# Mutating a nanobody against a Tannerella ATP synthase subunit

The target is the ATP synthase F1 complex delta/epsilon subunit N-terminal domain-containing protein from Tannerella.

Target sequence: MLKIRMISPSGIVYQGECSRIVFPGEVGRFEVLPKHAPIISSLVEGEIECYVASGGEARRIAIRSGFVEVKADRITACVEI

Starting nanobody, numbered sequentially: QVQLVESGGGSVQPGGSLRLSCVVSGYYFSIPLVGWFRQVPGKGLEWVSGIFRETGNTYYADSVKGRFTISQDNAKNTVYLQMNSLKPEDTAMYYCAALAPDDETGDDELYWGKGTQVTVSS

All structures and binding outcomes here come from computational prediction, not measurement.

## T55R/T58L/D108L

T55R/T58L/D108L is expected to weaken binding. In the binder, Thr55 of CDR2 hydrogen-bonds to target Glu69, Asp108 of CDR3 forms a salt bridge with target Arg5, and Thr58 has no consistent partner. The variant cannot be placed reliably. Leucine cannot form that salt bridge, but no single mutation can be blamed.

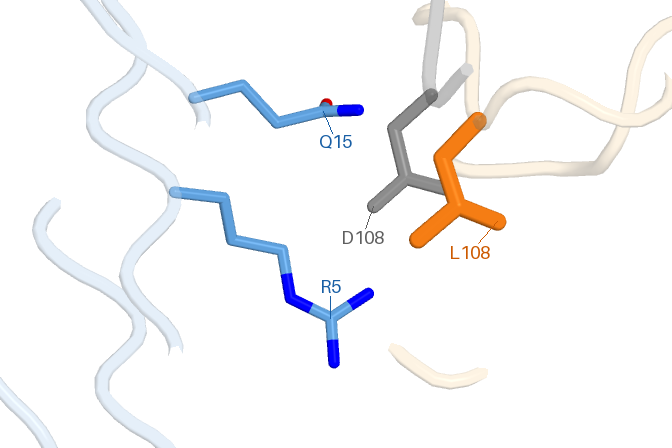
D108L overlaid on the earlier pose, with the old side chain gray, the new one orange, and target Arg5 and Gln15 blue. The close-ups each come from a single predicted structure, whose polar contacts are dashed; a bond that most other predictions lack is treated as absent in the text.

## F52Y

With F52Y, the predicted association with the target deteriorates. Phe52 in CDR2 rests against target Phe67, Glu69 and Thr76, whereas the tyrosine variant finds no dependable binding mode. The site may have no room or partner for the added hydroxyl.

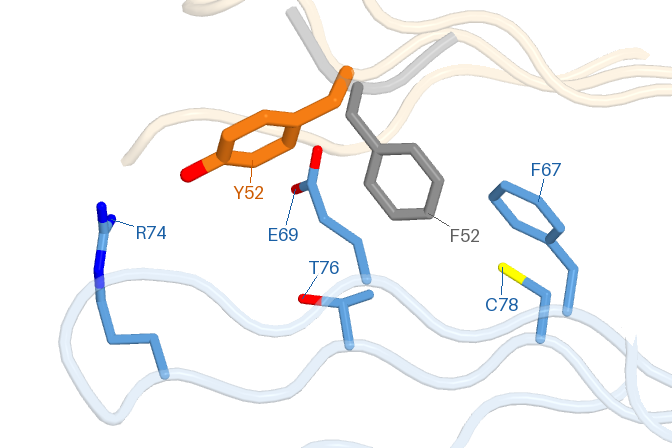
F52Y overlaid on the earlier pose, near target Phe67, Glu69 and Thr76.

## N57Y

Introduced into this binder, N57Y has no appreciable effect on predicted binding. Tyrosine keeps this CDR2 position against target Ile40 but drops the hydrogen bond to Glu69. New contacts elsewhere, including binder Phe52 with target Cys78, may compensate. The starting design stays.

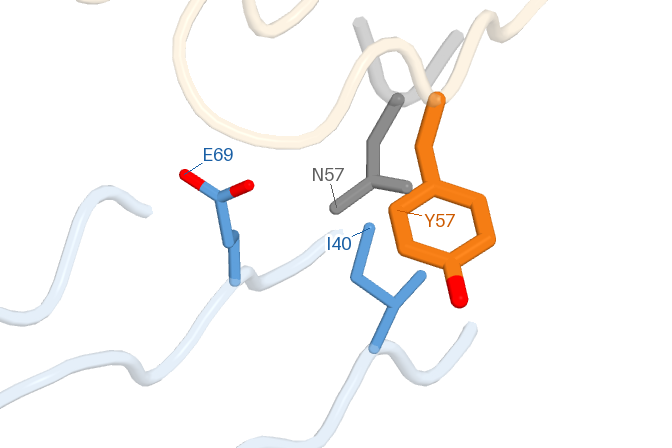
N57Y with target Ile40 and Glu69.

## Y59F

A first look at Y59F: it is predicted to help binding. Tyr59 in CDR2 leans on target Phe67; phenylalanine keeps that contact and adds Cys78, which binder Phe52 now also reaches. Removing the hydroxyl probably suits this nonpolar patch. Y59F is carried forward.

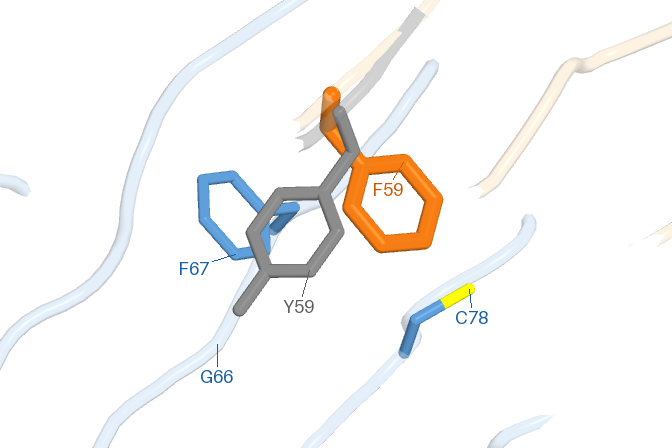
Y59F with target Phe67 and Cys78.

## T55I

With T55I, computed binding comes out about equal to that of the best design so far. Isoleucine gives up the hydrogen bond to target Glu69 but still lies against Glu69 and Lys71. Both side chains are β-branched, so shape may matter more than the hydroxyl. Thr55 is retained.

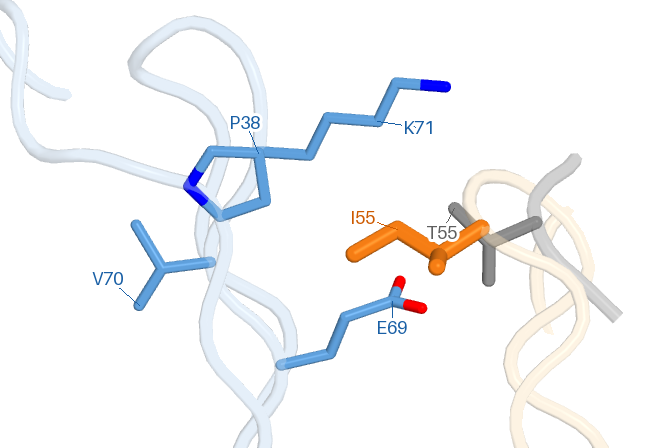
T55I with target Glu69 and Lys71.

## P32L

The modelled interaction between the target and the P32L variant is essentially unaffected. Proline and leucine at this CDR1 position both touch target Arg5, so the longer side chain finds no new partner. The mutation is not kept.

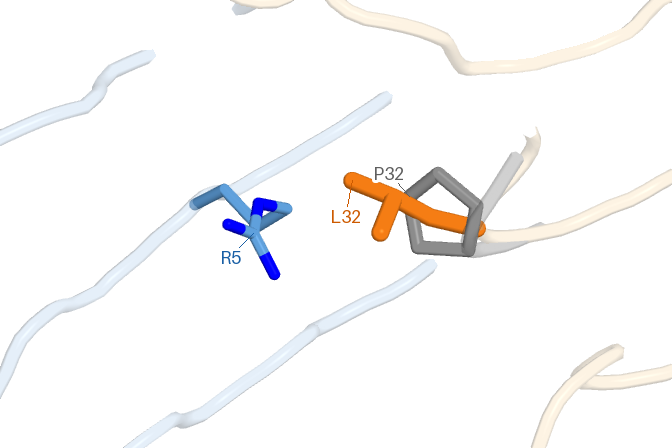
P32L with target Arg5.

## F52Y/E54W/D108Q

F52Y/E54W/D108Q is expected to weaken binding greatly, and no reliable complex emerges. Binder Glu54 has no stable contact in the best design so far. However, F52Y is already unfavorable alone, and glutamine removes the charge that pairs Asp108 with target Arg5, so both may contribute.

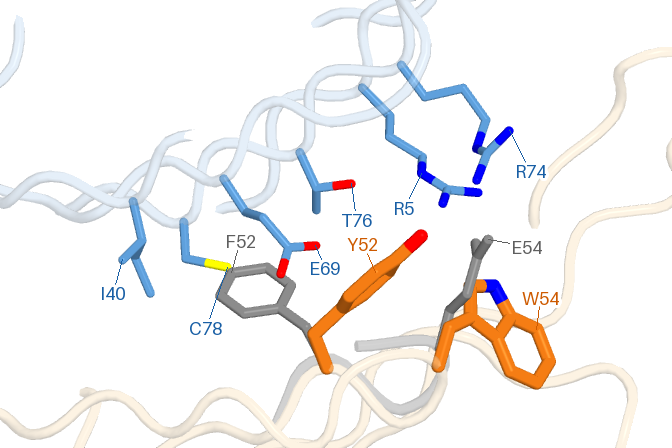
F52Y and E54W overlaid on the earlier pose, near target Glu69, Arg74 and Thr76.

## T55K

With T55K, the predicted association deteriorates sharply. Binder Thr55 sits against target Glu69 and Lys71, and the lysine variant has no convincing placement. Since isoleucine is tolerated, the lost hydrogen bond is an unlikely explanation. A long, positive side chain beside Lys71 is the likelier problem.

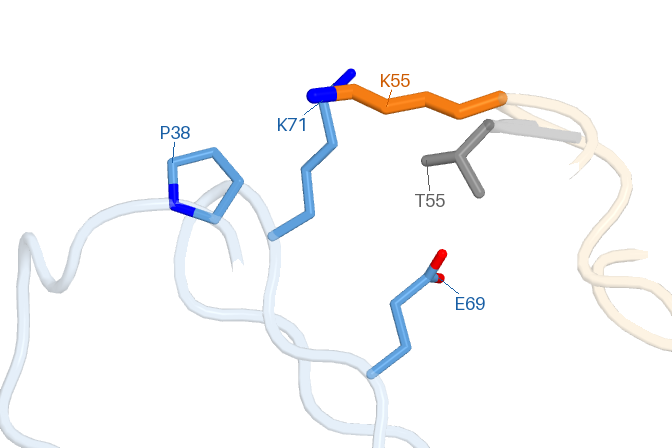
T55K overlaid on the earlier pose, near target Glu69 and Lys71.

## N57D

Introduced into this binder, N57D impairs predicted binding. Aspartate still touches target Ile40, but replaces the hydrogen bond to Glu69 with a nearby like charge. Tyrosine loses the same bond without penalty, which points to repulsion as the cause.

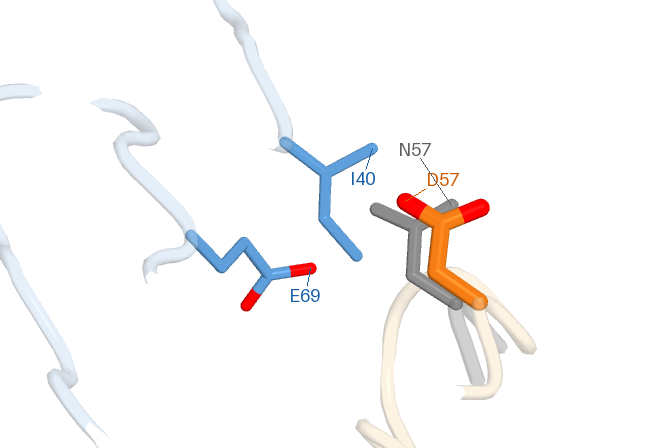
N57D with target Ile40 and Glu69.

## F52I/D107S/D108N

A first look at F52I/D107S/D108N: it is predicted to hurt binding badly, leaving the complex unresolved. Binder Asp107 only grazes target Gln15. The more suspect losses are the Phe52 ring, which meets target Ile40, Glu69, Thr76 and Cys78, and the Asp108 charge facing Arg5, though their effects cannot be separated.

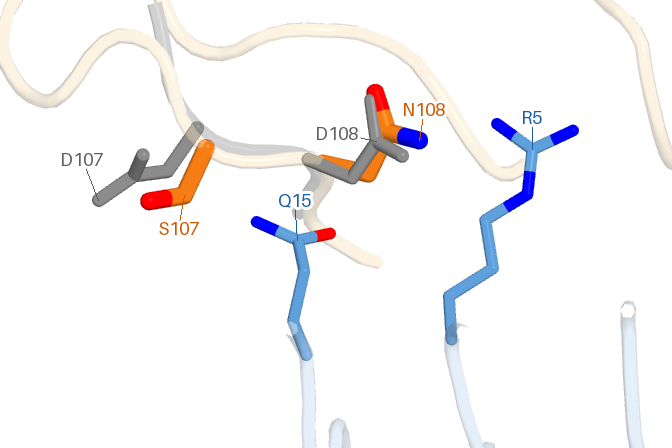
D108N and D107S overlaid on the earlier pose, near target Arg5 and Gln15.

## F52W/F59L/D108N

With F52W/F59L/D108N, computed binding comes out far weaker than for the best design so far, with no trustworthy pose. Tryptophan enlarges the ring at binder position 52, leucine removes the ring facing target Phe67 and Cys78, and asparagine cannot form the salt bridge to Arg5. Any of these could matter.

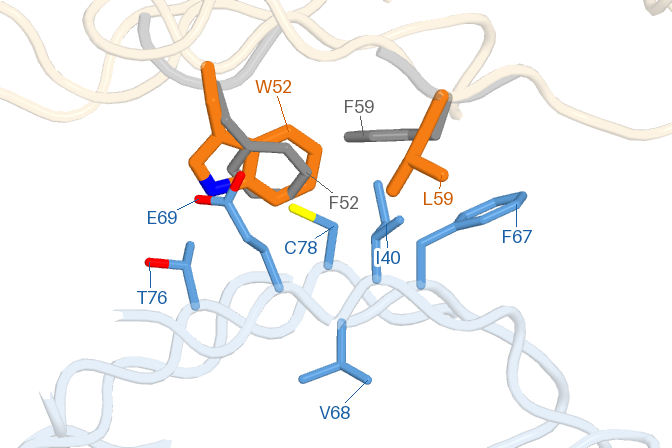
F52W and F59L overlaid on the earlier pose, near target Phe67, Glu69 and Cys78.

## L33F

The modelled interaction between the target and the L33F variant benefits. Leu33 in CDR1 touches target Cys78, and phenylalanine extends to Ile7 as well, plausibly covering more of these nonpolar strand residues. Binder Glu54 also gains a salt bridge to target Lys71, while framework Trp47 loses its backbone hydrogen bond to target Glu80. L33F joins Y59F in the best design so far.

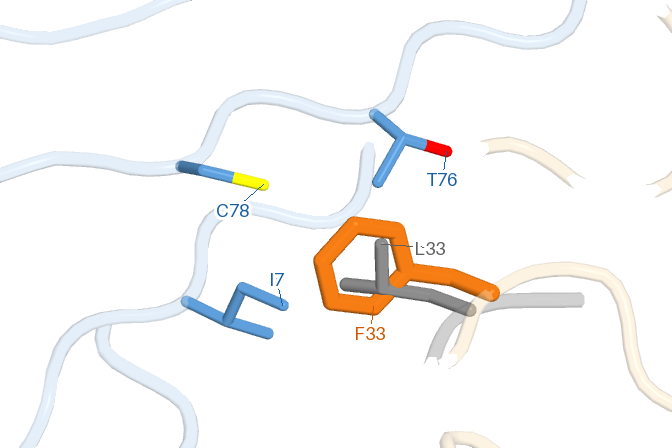
L33F with target Ile7, Thr76 and Cys78.

## D108H

D108H is expected to weaken binding. Histidine still touches target Arg5 and keeps the backbone hydrogen bond to Gln15, but offers Arg5 a hydrogen bond in place of a salt bridge. This suggests that the negative charge itself is useful, although binder Leu110 also loses contact with target Ile7.

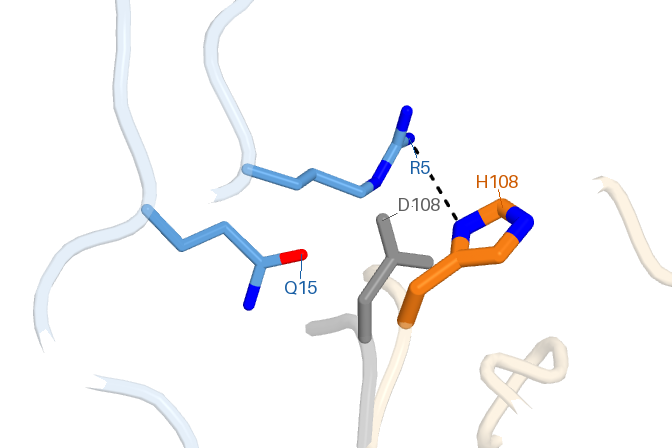
D108H with target Arg5 and Gln15.

## T55S/N57R/L99Y

With T55S/N57R/L99Y, the predicted association deteriorates severely. Beforehand, binder Thr55 and Asn57 both hydrogen-bond to target Glu69, and Leu99 in CDR3 lies against target Arg5. The variant's position is too uncertain for contacts to explain the decline.

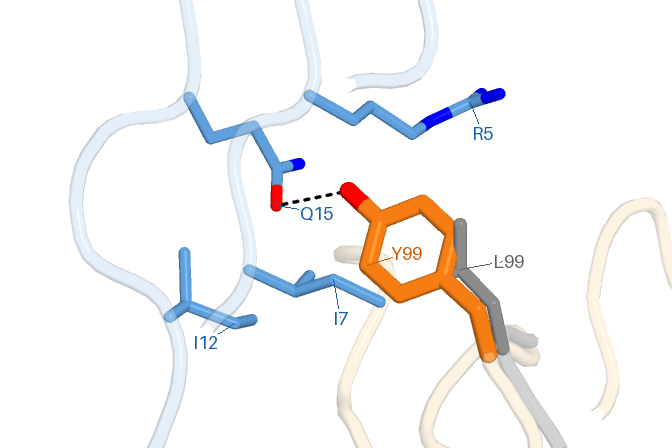
L99Y with target Arg5, Ile7 and Ile12.

## P32H/L99F/L110Y

Introduced into this binder, P32H/L99F/L110Y greatly improves predicted binding. Position 32 moves from target Arg5 to Thr76, where histidine forms a hydrogen bond. Phe99 keeps leucine's contact with Arg5 and adds Ile7, Ile12 and Thr76.

In CDR3, Leu110 touches target Ile7 and Gly11. Its replacement, Tyr110, lies along Pro9, Gly11 and Ile12 and hydrogen-bonds to the backbone of Ser8 and Pro9. Broader ring contact and new polar anchors probably cooperate, but this design cannot apportion the gain. All three mutations are carried forward.

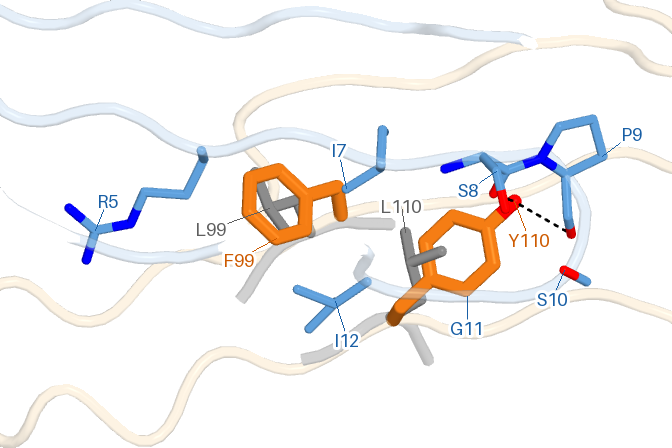
L110Y and L99F with target Arg5 and the stretch from Ile7 to Ile12.

## Y110F

A first look at Y110F: it is predicted to hurt binding. Phenylalanine keeps the contacts with target Pro9, Gly11 and Ile12 and even adds Ile7, but cannot hydrogen-bond to the Ser8 and Pro9 backbone. Only the hydroxyl differs, so those bonds appear valuable. Compare binder position 59, where removing a hydroxyl with no such partner is favorable.

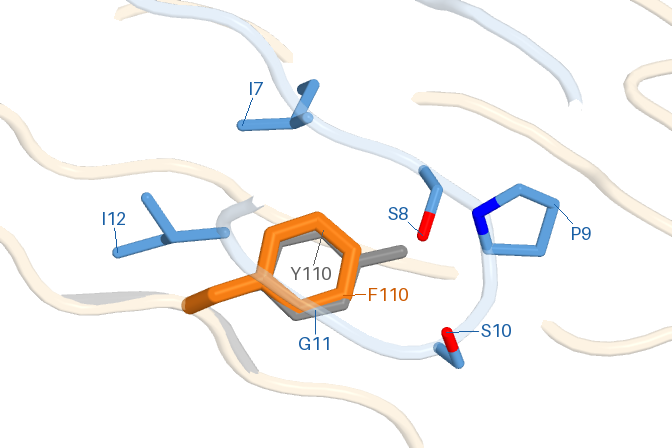
Y110F with target Ser8, Pro9, Gly11 and Ile12.

## T55R

With T55R, computed binding comes out much weaker than for the best design so far, and the binder has no well-defined placement. Arginine might seem a good partner for target Glu69, but Thr55 also touches target Lys71. As with lysine, length and positive charge probably fit poorly here.

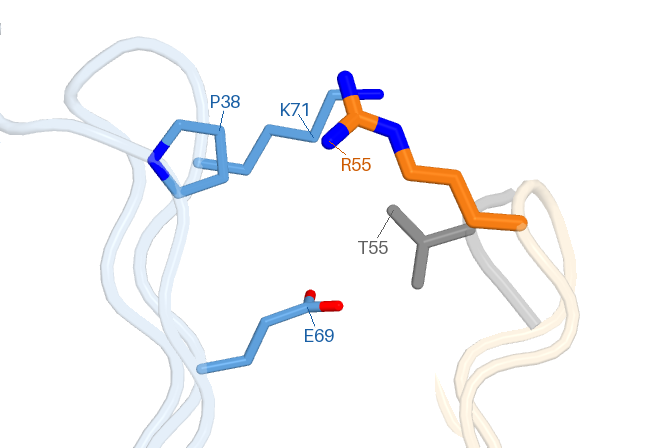
T55R overlaid on the earlier pose, near target Glu69 and Lys71.

## N57M/E109T/Y110V

The modelled interaction between the target and the N57M/E109T/Y110V variant suffers heavily, and no credible complex forms in the prediction. Methionine removes the Asn57 amide that bonds to target Glu69, while binder Glu109 only brushes target Ile12. Valine lacks both the ring and the hydroxyl of Tyr110, making it a plausible but unproven culprit.

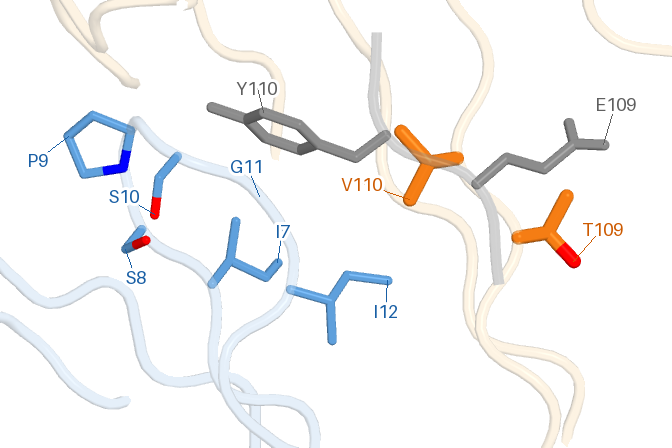
Y110V and E109T with the target stretch from Ile7 to Ile12.

## D103M

D103M is expected to weaken binding. Asp103 in CDR3 forms salt bridges with target Arg5 and Arg74, whereas methionine makes no lasting contact. Binder His32 and Phe99 also lose touch with target Thr76, suggesting that the acidic anchor helps position other residues. Asp103 stays.

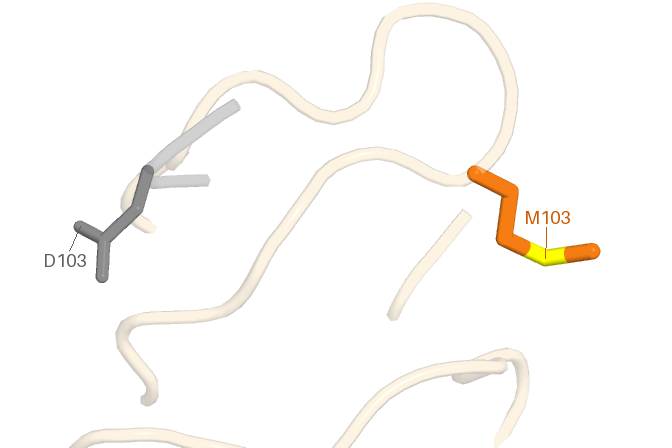
D103M with the old binder overlaid on the new pose, where no target residue is close enough to draw.

## The resulting nanobody

The best design overall carries P32H/L33F/Y59F/L99F/L110Y. It is predicted to bind far better than the starting nanobody, and its interface is modelled with confidence.

Final sequence: QVQLVESGGGSVQPGGSLRLSCVVSGYYFSIHFVGWFRQVPGKGLEWVSGIFRETGNTFYADSVKGRFTISQDNAKNTVYLQMNSLKPEDTAMYYCAAFAPDDETGDDEYYWGKGTQVTVSS

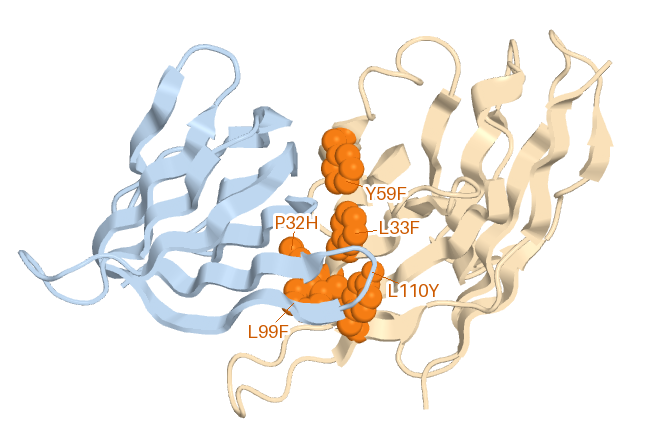
The whole final complex, with the target pale blue, the binder pale orange and the mutated side chains as orange spheres.

## What this target wants from a binder

The predictions favor aromatic side chains over the target's nonpolar strand residues: binder Phe33 on Ile7 and Cys78, Phe59 on Phe67 and Cys78, and Phe99 on Ile7 and Ile12. Phe52, against target Ile40, Glu69 and Thr76, is best left alone. Framework Phe37, Leu45 and Trp47 gather around target Pro9, although they are never varied here.

Polar groups are favored where they have a definite partner. Tyr110 uses its hydroxyl on the backbone of target Ser8 and Pro9, and Asp103 and Asp108 meet target Arg5, with Asp103 also reaching Arg74. His32 bonds to target Thr76, though its own contribution is not isolated.

Near target Glu69 and Lys71, the predictions favor neutral side chains: threonine or isoleucine at binder position 55, and asparagine or tyrosine at 57. They argue against lysine or arginine at 55, aspartate at 57, a hydroxyl on the ring at 52 or 59, and removing the charge at 103 or 108.